Biochemist: The target is a LytR C-terminal domain-containing protein from Pseudonocardiaceae, and the binder is an antibody Fv.

Target: MPLRVYNNSTITGLAARGAADFEAAGWTVTDTGGYNGRIPVSTVYYREGTAEKDAADFLADAFGLRAQPRFDGIEDSSPGVIVILTKDYQGA

Starting design: VH: EVQLVESGGGLVQPGGSLRLSCAASGFTSSVGIMHWVRQAPGKGLEWVASILPIIGRTSYADSVKGRFTISADTSKNTAYLQMNSLRAEDTAVYYCARRRSSGSDSGQYTLFYWGQGTLVTVSS VL: DIQMTQSPSSLSASVGDRVTITCRASQSIDSFLAWYQQKPGKAPKLLIYSASTLQSGVPSRFSGSRSGTDFTLTISSLQPEDFATYYCQQTLILPITFGQGTKVEIK

The two are predicted to dock like this:
């Protein structure tokens, strides 16, 4: 299950750090970048009714994140699990 | 039925050591974050330590850092708290606690499940 | 670290009274707040999470609300089994922090 990892904070390099943490634990990260929105906590997003939910739940349990269905700004994206990190992310 | 059971509490002299265990059962998903929270007699709740068992990341309260070590055995769904260099102020009931599996928990550190607690008494 | 300031530290009330306990976060925690009930000799029990969501099996006389960084637990009609100490907790970040507790005495 490929991951895309984005930074919703002012912390430089947070998405790259998160991507490195997830890759070290065996996930594949296909994109990193910034996110201009407002999420309250670092969240793993999945498309409802797909295999992405089980993958998102496992990643969230592994790294102490929450998992949520994608919201409107994400729903029309390509398949895969989307991780949006903010200032609460502490790393591996 | 989800259940957390602490064990390993007892009476110990200052400077001594104890190892606490928290056995989890009834969870249907992978092992999530586990916490130790303590409560001194007649006092409030104090977070002690946390572990993400799958990746092995640990966190400690300043009051116990360097003296306590949290660990986990994912094959046994069990977490441990090794307590060294114990002090009188470590006297407390020690609870283990966990959130639910992801998806419905809007806060990462909501403590849905608590064990019954195990008493640690540090006294000369 | 996020400090949680809880008030009052204790209160006495009669069965049937409406009881209100408040908790203030030292900085924004969104709605990431939980309330726990603890009876003597027992572990804490989750009552409310996400500031206002009632945990399964908790009586509907318990409710929670938020205004900015101020959070309120309300018991609409106090019952004899509600004699306990109540704690708030921010659920957003480590270190986990609790309010100092509110002891509710019936009478």

How does it sit?

Structural biologist: Every structure and binding effect here is computed, not measured. I number each chain sequentially and mark binder residues VH or VL; unmarked residues are the target's. VH Leu52, Ile54 and Ile55 in CDR-H2 cover a hydrophobic patch formed by Phe58, Ala62 and Phe63. In CDR-H3, VH Arg99 makes a salt bridge with Asp61, while VL Phe32 in CDR-L1 rests against Pro40 and Val41.

Biochemist: We'll call the best design so far the template. Quick check on phenylalanine in place of VH Tyr109: gain, loss or wash?

Structural biologist: A predicted gain, making this the template. The CDR-H3 ring loses its hydroxyl, but neither version holds a steady target contact, so the contacts leave the gain unexplained.

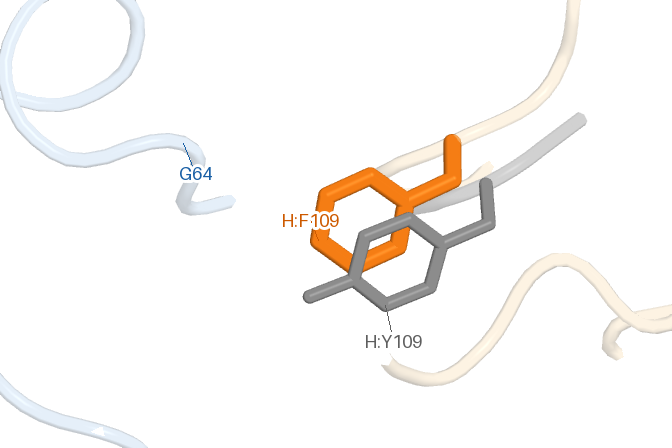
Phenylalanine in place of VH Tyr109 near Gly64, with the old side chain gray, the new one orange and target residues blue. Each close-up shows one of several predicted models, with close polar atoms joined by dashes; a bond that most other predictions lack is treated as absent in the text.

Biochemist: Is weaker binding predicted with glycine in place of VH Arg57 and serine in place of VL Leu92?

Structural biologist: Yes, much weaker binding is predicted. VH Arg57 in CDR-H2 hydrogen-bonds to the backbone of Gln90 and Gly91, and VL Leu92 in CDR-L3 touches Val41. Both may help anchor this template, since the variant has no reliable placement.

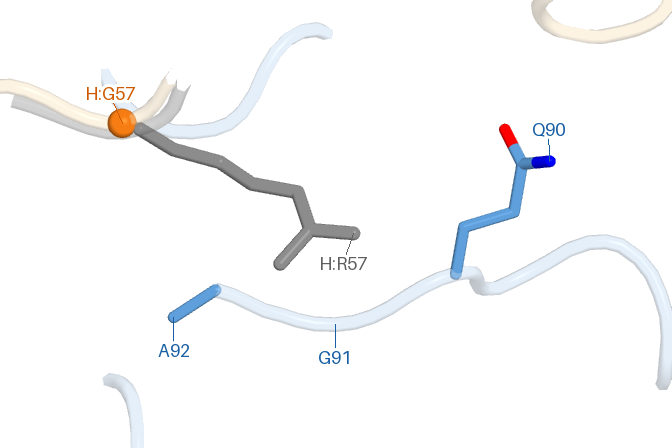
Glycine in place of VH Arg57, overlaid on the template's pose beside Gln90, Gly91 and Ala92.

Biochemist: Rate arginine in place of VH Leu52, threonine for VH Ser101, tyrosine for VH Phe109 and tyrosine for VL Asp30: helps, hurts or neutral?

Structural biologist: The set badly hurts predicted binding. VH Arg52 adds a hydrogen bond to the Phe63 backbone, and VH Thr101 and VL Tyr30 lie closer against Asp61 and Pro40. But VH Arg99 loses its salt bridge and the earlier substitution at VH 109 is reversed, which may outweigh those additions.

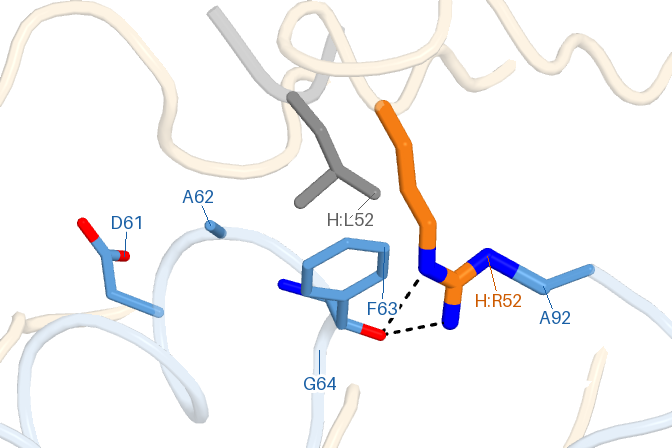
Arginine in place of VH Leu52, with Asp61, Phe63 and Ala92.

Biochemist: Would you keep or drop isoleucine in place of VH Leu52 with serine in place of VH Asp105?

Structural biologist: Drop it; predicted binding suffers. VH Ile52 still meets Phe63, and VH position 105 in CDR-H3 only grazes the target either way. The cost may lie elsewhere: VH Ile54 leaves Phe58 for Ala25 and Phe63, and VH Ile55 loses Ala62.

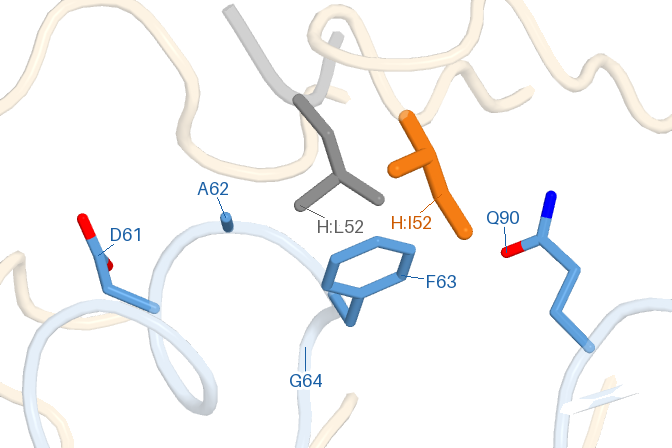
Isoleucine in place of VH Leu52, with Ala62, Phe63 and Gln90.

Biochemist: Does valine in place of VH Ile55, with asparagine in place of VL Leu92, hurt predicted binding?

Structural biologist: Yes, severely, in the prediction. The shorter valine keeps Ala62 and Phe63 but no longer reaches Ala92, and the polar asparagine only brushes Val41. Thinner hydrophobic packing at either site could be responsible.

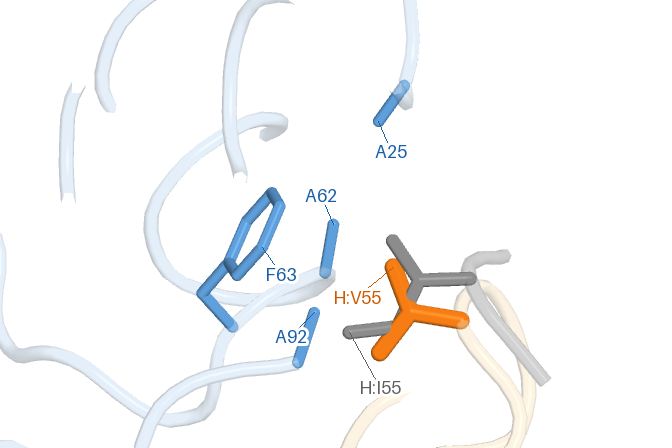
Valine in place of VH Ile55, with Ala62, Phe63 and Ala92.

Biochemist: Is isoleucine in place of VH Leu52 harmful or helpful by itself?

Structural biologist: Harmful, as modelled. It keeps Phe63 and adds Gln90, but VH Ile55 loses Ala62, and hydrogen bonds from VH Ser102 to Asp57 and VL Leu94 to Gln90 disappear. Branching nearer the backbone may unsettle this template's fit.

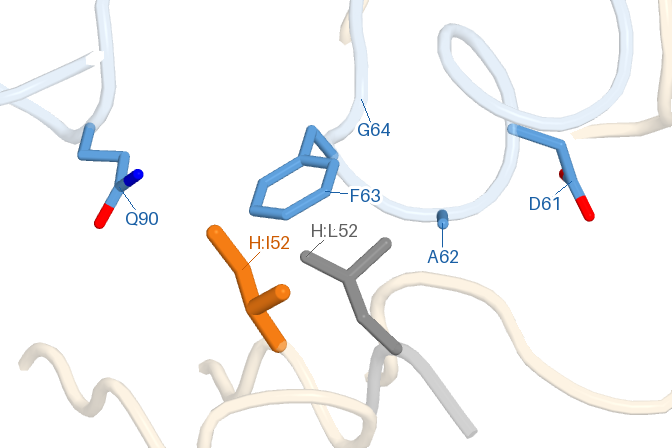
Isoleucine in place of VH Leu52, beside Phe63, Gly64 and Gln90.

Biochemist: Gain, loss or wash for valine in place of VH Ile55 and isoleucine in place of VH Ser102?

Structural biologist: A large predicted loss. Valine gives up Ala62, and isoleucine cannot reproduce the CDR-H3 serine's hydrogen bond to the Asp57 backbone. The VH Arg99 salt bridge goes too. Both valine variants fare badly, though neither isolates it.

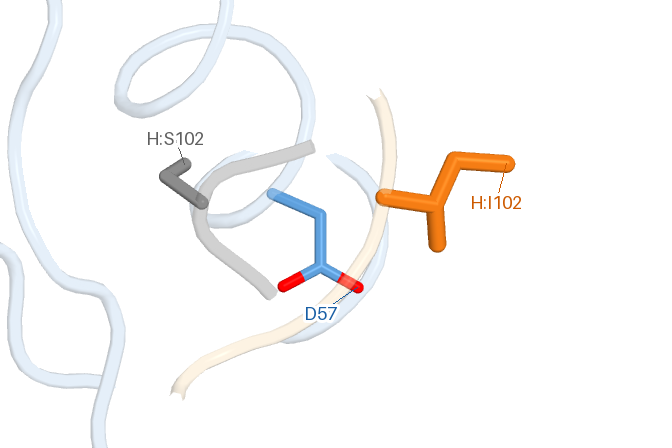
Isoleucine in place of VH Ser102 near Asp57, with the template overlaid on the variant's pose.

Biochemist: Is weaker binding expected from isoleucine in place of VH Leu52, serine for VH Asp105, proline for VH Gln108 and serine for VL Ile93?

Structural biologist: No, better binding is expected, and this becomes the template. In CDR-H3, proline trades glutamine's hydrogen bonds to Gly64 and Asp88 for packing against Val41, Gly64 and Leu65. VL Ser93 in CDR-L3 largely withdraws from Asp88 and Gln90, while VH Ile33 in CDR-H1 gains a backbone-to-backbone hydrogen bond with Asp61. The first two substitutions lost as a pair, so the rigid proline, the smaller VL residue or both probably let the binder settle differently.

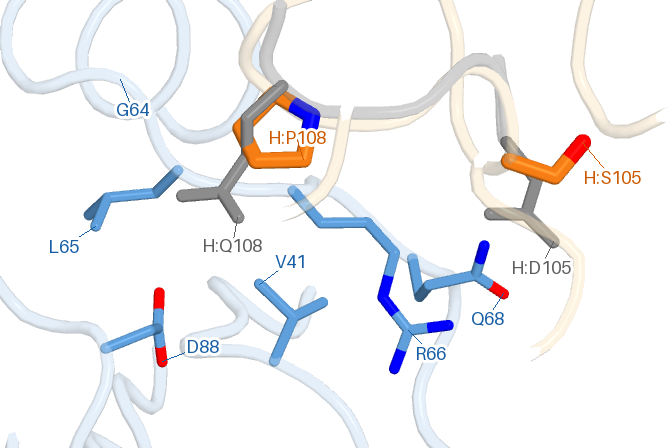
Proline in place of VH Gln108 and serine in place of VH Asp105, with Val41, Gly64, Leu65 and Gln68.

Biochemist: How would you rate leucine in place of VL Phe32?

Structural biologist: Neutral for predicted binding, so phenylalanine stays. Leucine keeps Val41 but loses Pro40 and Arg66, suggesting that the ring's extra reach contributes little.

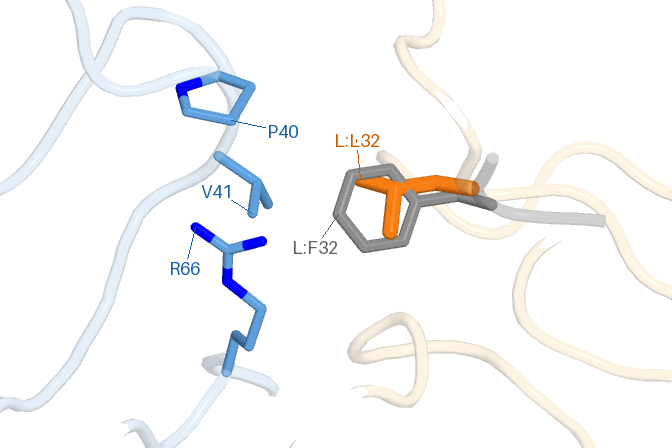
Leucine in place of VL Phe32, with Pro40, Val41 and Arg66.

Biochemist: On this template, keep or drop glycine in place of VH Arg57 with serine in place of VL Leu92?

Structural biologist: Keep it as the new template; predicted binding improves. The arginine, by now bridging to Asp21 and lying against Gln90, is gone, and serine only skims Val41. However, VH Ile52 gains Gly91, and VH Ile55 gains Ala24 and Ala25. Less bulk may let CDR-H2 nestle closer. This same pair failed badly earlier, so its value depends on the surrounding residues.

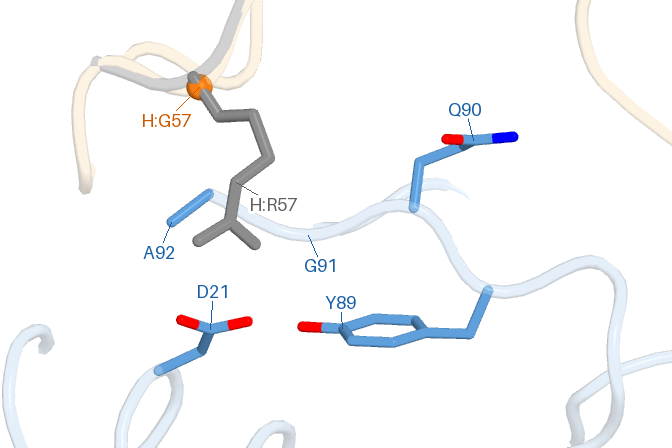
Glycine in place of VH Arg57, with Asp21, Gln90, Gly91 and Ala92.

Biochemist: Does it hurt to put methionine in place of VH Ile33, tryptophan for VH Gly103, glutamate for VH Ser106 and tyrosine for VL Asp30?

Structural biologist: Yes, computed binding falls sharply. The CDR-H3 tryptophan spreads over Tyr46, Ala67, Gln68 and Pro69, which glycine hardly approaches. Yet VH Ser104 loses its backbone hydrogen bond to Gln68, and methionine loses Gly64. The other two change little. Perhaps the bulky ring distorts the loop.

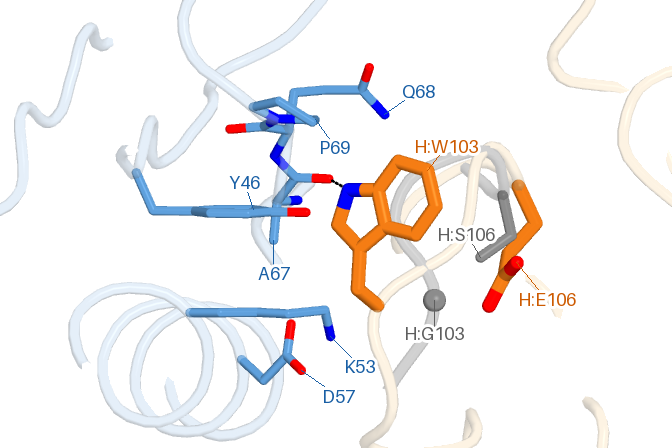
Tryptophan in place of VH Gly103 and glutamate in place of VH Ser106, with Tyr46, Asp57, Ala67, Gln68 and Pro69.

Biochemist: Is tyrosine in place of VH Pro108 harmful or helpful?

Structural biologist: Very harmful, the prediction says. Tyrosine keeps Leu65, reaches Val41 and hydrogen-bonds to Arg66, but loses Gly64. Proline's compact shape and restrained backbone may matter more than added contacts.

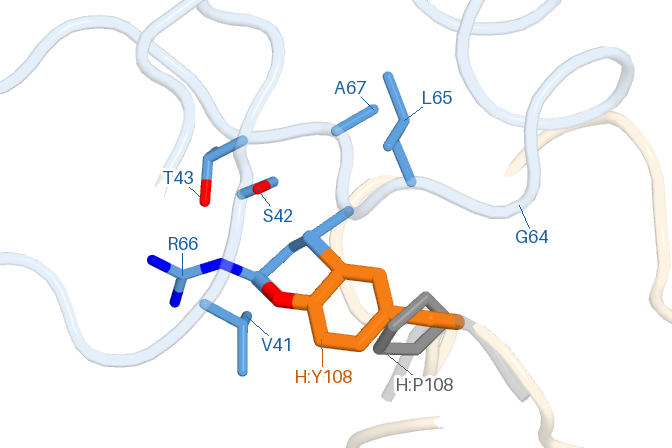
Tyrosine in place of VH Pro108, with Val41, Gly64, Leu65 and Arg66.

Biochemist: Gain, loss or wash for isoleucine in place of VH Val31, threonine for VH Gly57, asparagine for VH Ser104 and leucine for VL Ser92?

Structural biologist: A heavy predicted loss. The CDR-H1 isoleucine adds Ala62, threonine meets Gly91 and leucine regains Val41, but the CDR-H2 contacts gained with the last template vanish, consistent with renewed crowding. Asparagine also exchanges the Gln68 hydrogen bond for one to Tyr46. The blame can't be apportioned.

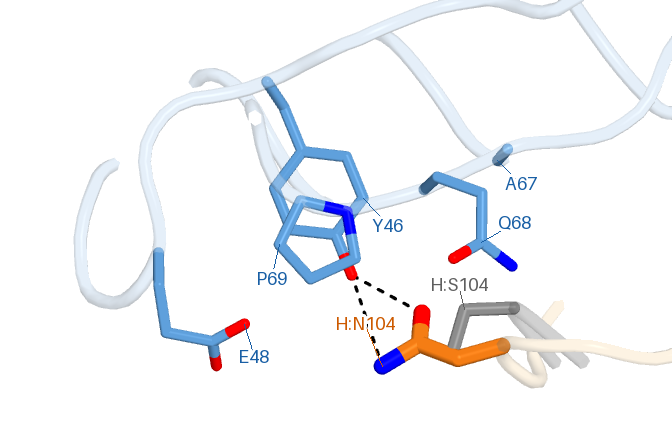
Asparagine in place of VH Ser104, with Tyr46 and Gln68.

Biochemist: Is weaker binding predicted with arginine in place of VH Ile54?

Structural biologist: Yes, far weaker binding is predicted. Isoleucine sits against Ala25 and Phe63, whereas arginine finds no stable partner and the binder shifts. A long, charged side chain probably suits this hydrophobic patch poorly.

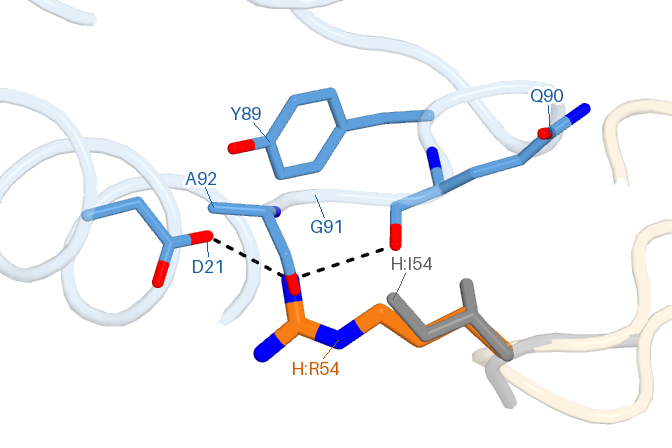
Arginine in place of VH Ile54, with Asp21, Gln90 and Ala92, and the template overlaid on the variant's pose.

Biochemist: Rate threonine in place of VH Ser104 with tryptophan in place of VL Phe32.

Structural biologist: It greatly hurts modelled binding. Threonine preserves the Gln68 hydrogen bond and adds Tyr46, while tryptophan retains phenylalanine's partners. Apart from VL Asp30 leaving Pro40, the contacts hardly explain so large a drop.

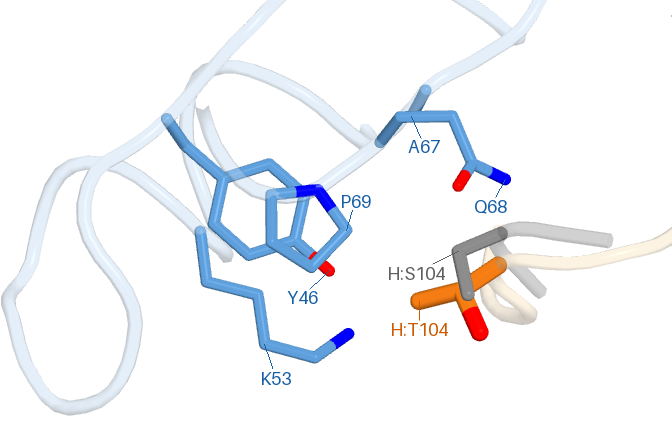
Threonine in place of VH Ser104, with Tyr46, Gln68 and Pro69.

Biochemist: Keep or drop phenylalanine in place of VH Ile55, tyrosine for VH Arg99, threonine for VH Ser101 and lysine for VL Ser92?

Structural biologist: Drop it; predicted binding declines. The binder docks differently, with phenylalanine on Met1, Trp27 and Phe58, and lysine bridging to Asp21. Tyrosine hydrogen-bonds to Asp61 but lacks arginine's charge and its bonds to the Ala60 and Leu65 backbone. The new contacts apparently don't compensate.

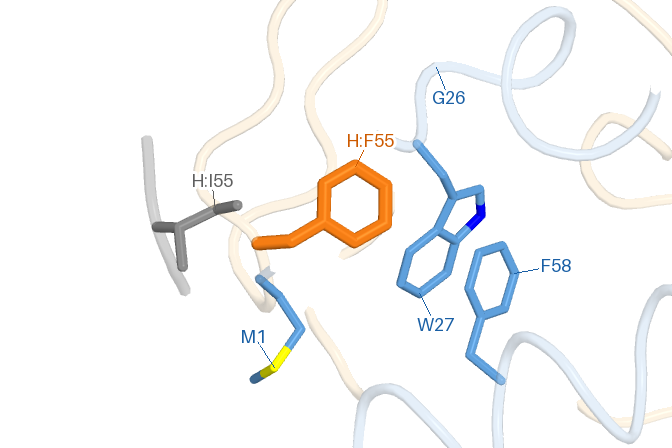
Phenylalanine in place of VH Ile55, with Met1, Trp27 and Phe58, and the template overlaid on the variant's pose.

Biochemist: Does arginine in place of VH Ser104 hurt modelled binding?

Structural biologist: Yes, drastically, by prediction. Serine's backbone bonds to Gln68, but with arginine no dependable pose emerges. Every larger residue tried here appears in a poor variant, hinting at limited room, though only arginine is tested alone.

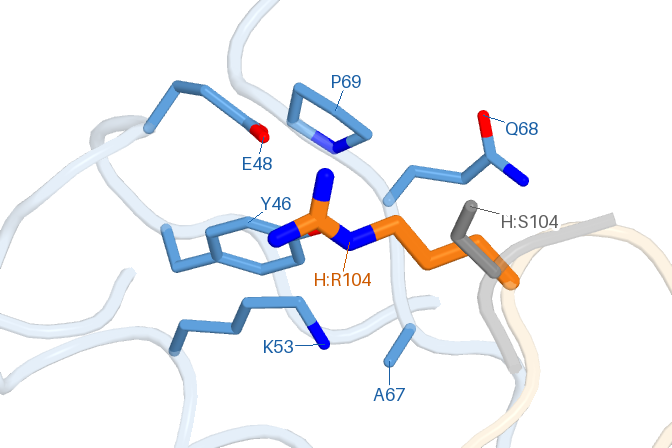
Arginine in place of VH Ser104, overlaid on the template's pose near Tyr46, Glu48 and Gln68.

Biochemist: Harmful or helpful: glutamate in place of VH Val31, lysine for VH Arg99, alanine for VH Gly103 and leucine for VL Phe32?

Structural biologist: Strongly harmful in the prediction, with no trustworthy pose to inspect. Glutamate puts charge where valine meets Phe58, lysine lacks arginine's spread of hydrogen-bond donors, and alanine restricts the loop. Leucine was tolerated earlier, so I suspect the VH substitutions.

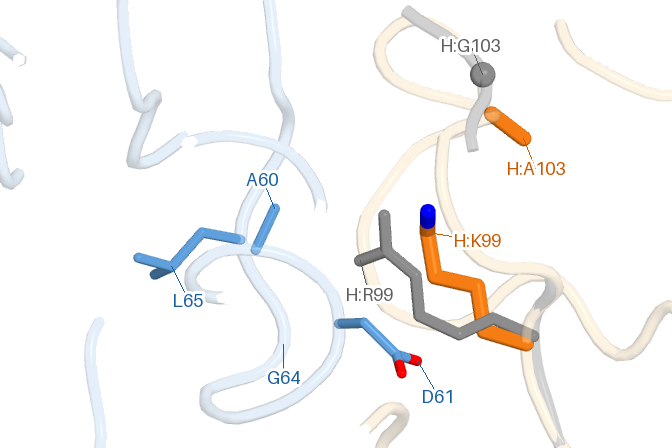
Lysine in place of VH Arg99 and alanine in place of VH Gly103, overlaid on the template's pose near Ala60, Asp61 and Leu65.

Biochemist: Which design comes out best?

Structural biologist: The template carrying VH Ile52, Gly57, Ser105, Pro108 and Phe109, with VL Ser92 and Ser93. It is predicted to bind far better than the start, with a confidently modelled interface.

Final design: VH: EVQLVESGGGLVQPGGSLRLSCAASGFTSSVGIMHWVRQAPGKGLEWVASIIPIIGGTSYADSVKGRFTISADTSKNTAYLQMNSLRAEDTAVYYCARRRSSGSSSGPFTLFYWGQGTLVTVSS VL: DIQMTQSPSSLSASVGDRVTITCRASQSIDSFLAWYQQKPGKAPKLLIYSASTLQSGVPSRFSGSRSGTDFTLTISSLQPEDFATYYCQQTSSLPITFGQGTKVEIK

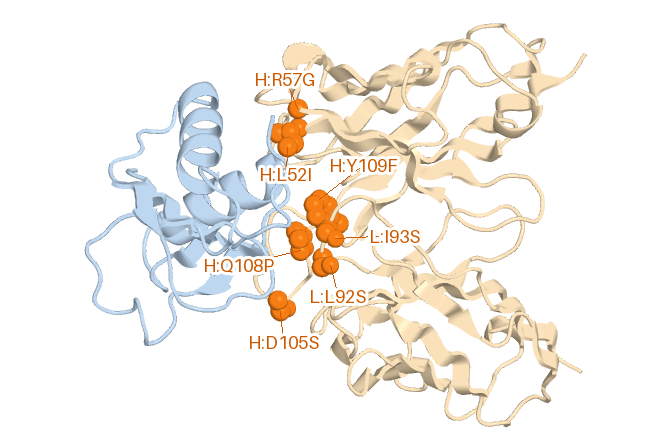
The whole final complex, with the target pale blue, the binder pale orange and side chains that differ from the start as orange spheres.

Biochemist: So what does this target want?

Structural biologist: The predictions favor aliphatic side chains at VH 52, 54 and 55 around Phe63, with VH Ile54 and Ile55 extending to Ala25, and VH Val31 against Phe58. Asp61 is the polar anchor, forming salt bridges with VH Arg98 and Arg99 and a backbone bond with VH Ile33. They favor compact VH Pro108 and hydrophobic VH Phe109 by Gly64, and small VH Ser104 beside Gln68. At VL 32, either phenylalanine or leucine covers Val41.

Small residues at VH 57 and VL 92 are favored together only once the set containing VH Pro108 is present. The predictions argue against arginine at VH 54 or 104, tyrosine at VH 108 and, less directly, shortening VH Ile55 or replacing VH Arg99. Extra contacts from bulkier side chains repeatedly fail to improve predicted binding, so preserving the close fit seems the better guide.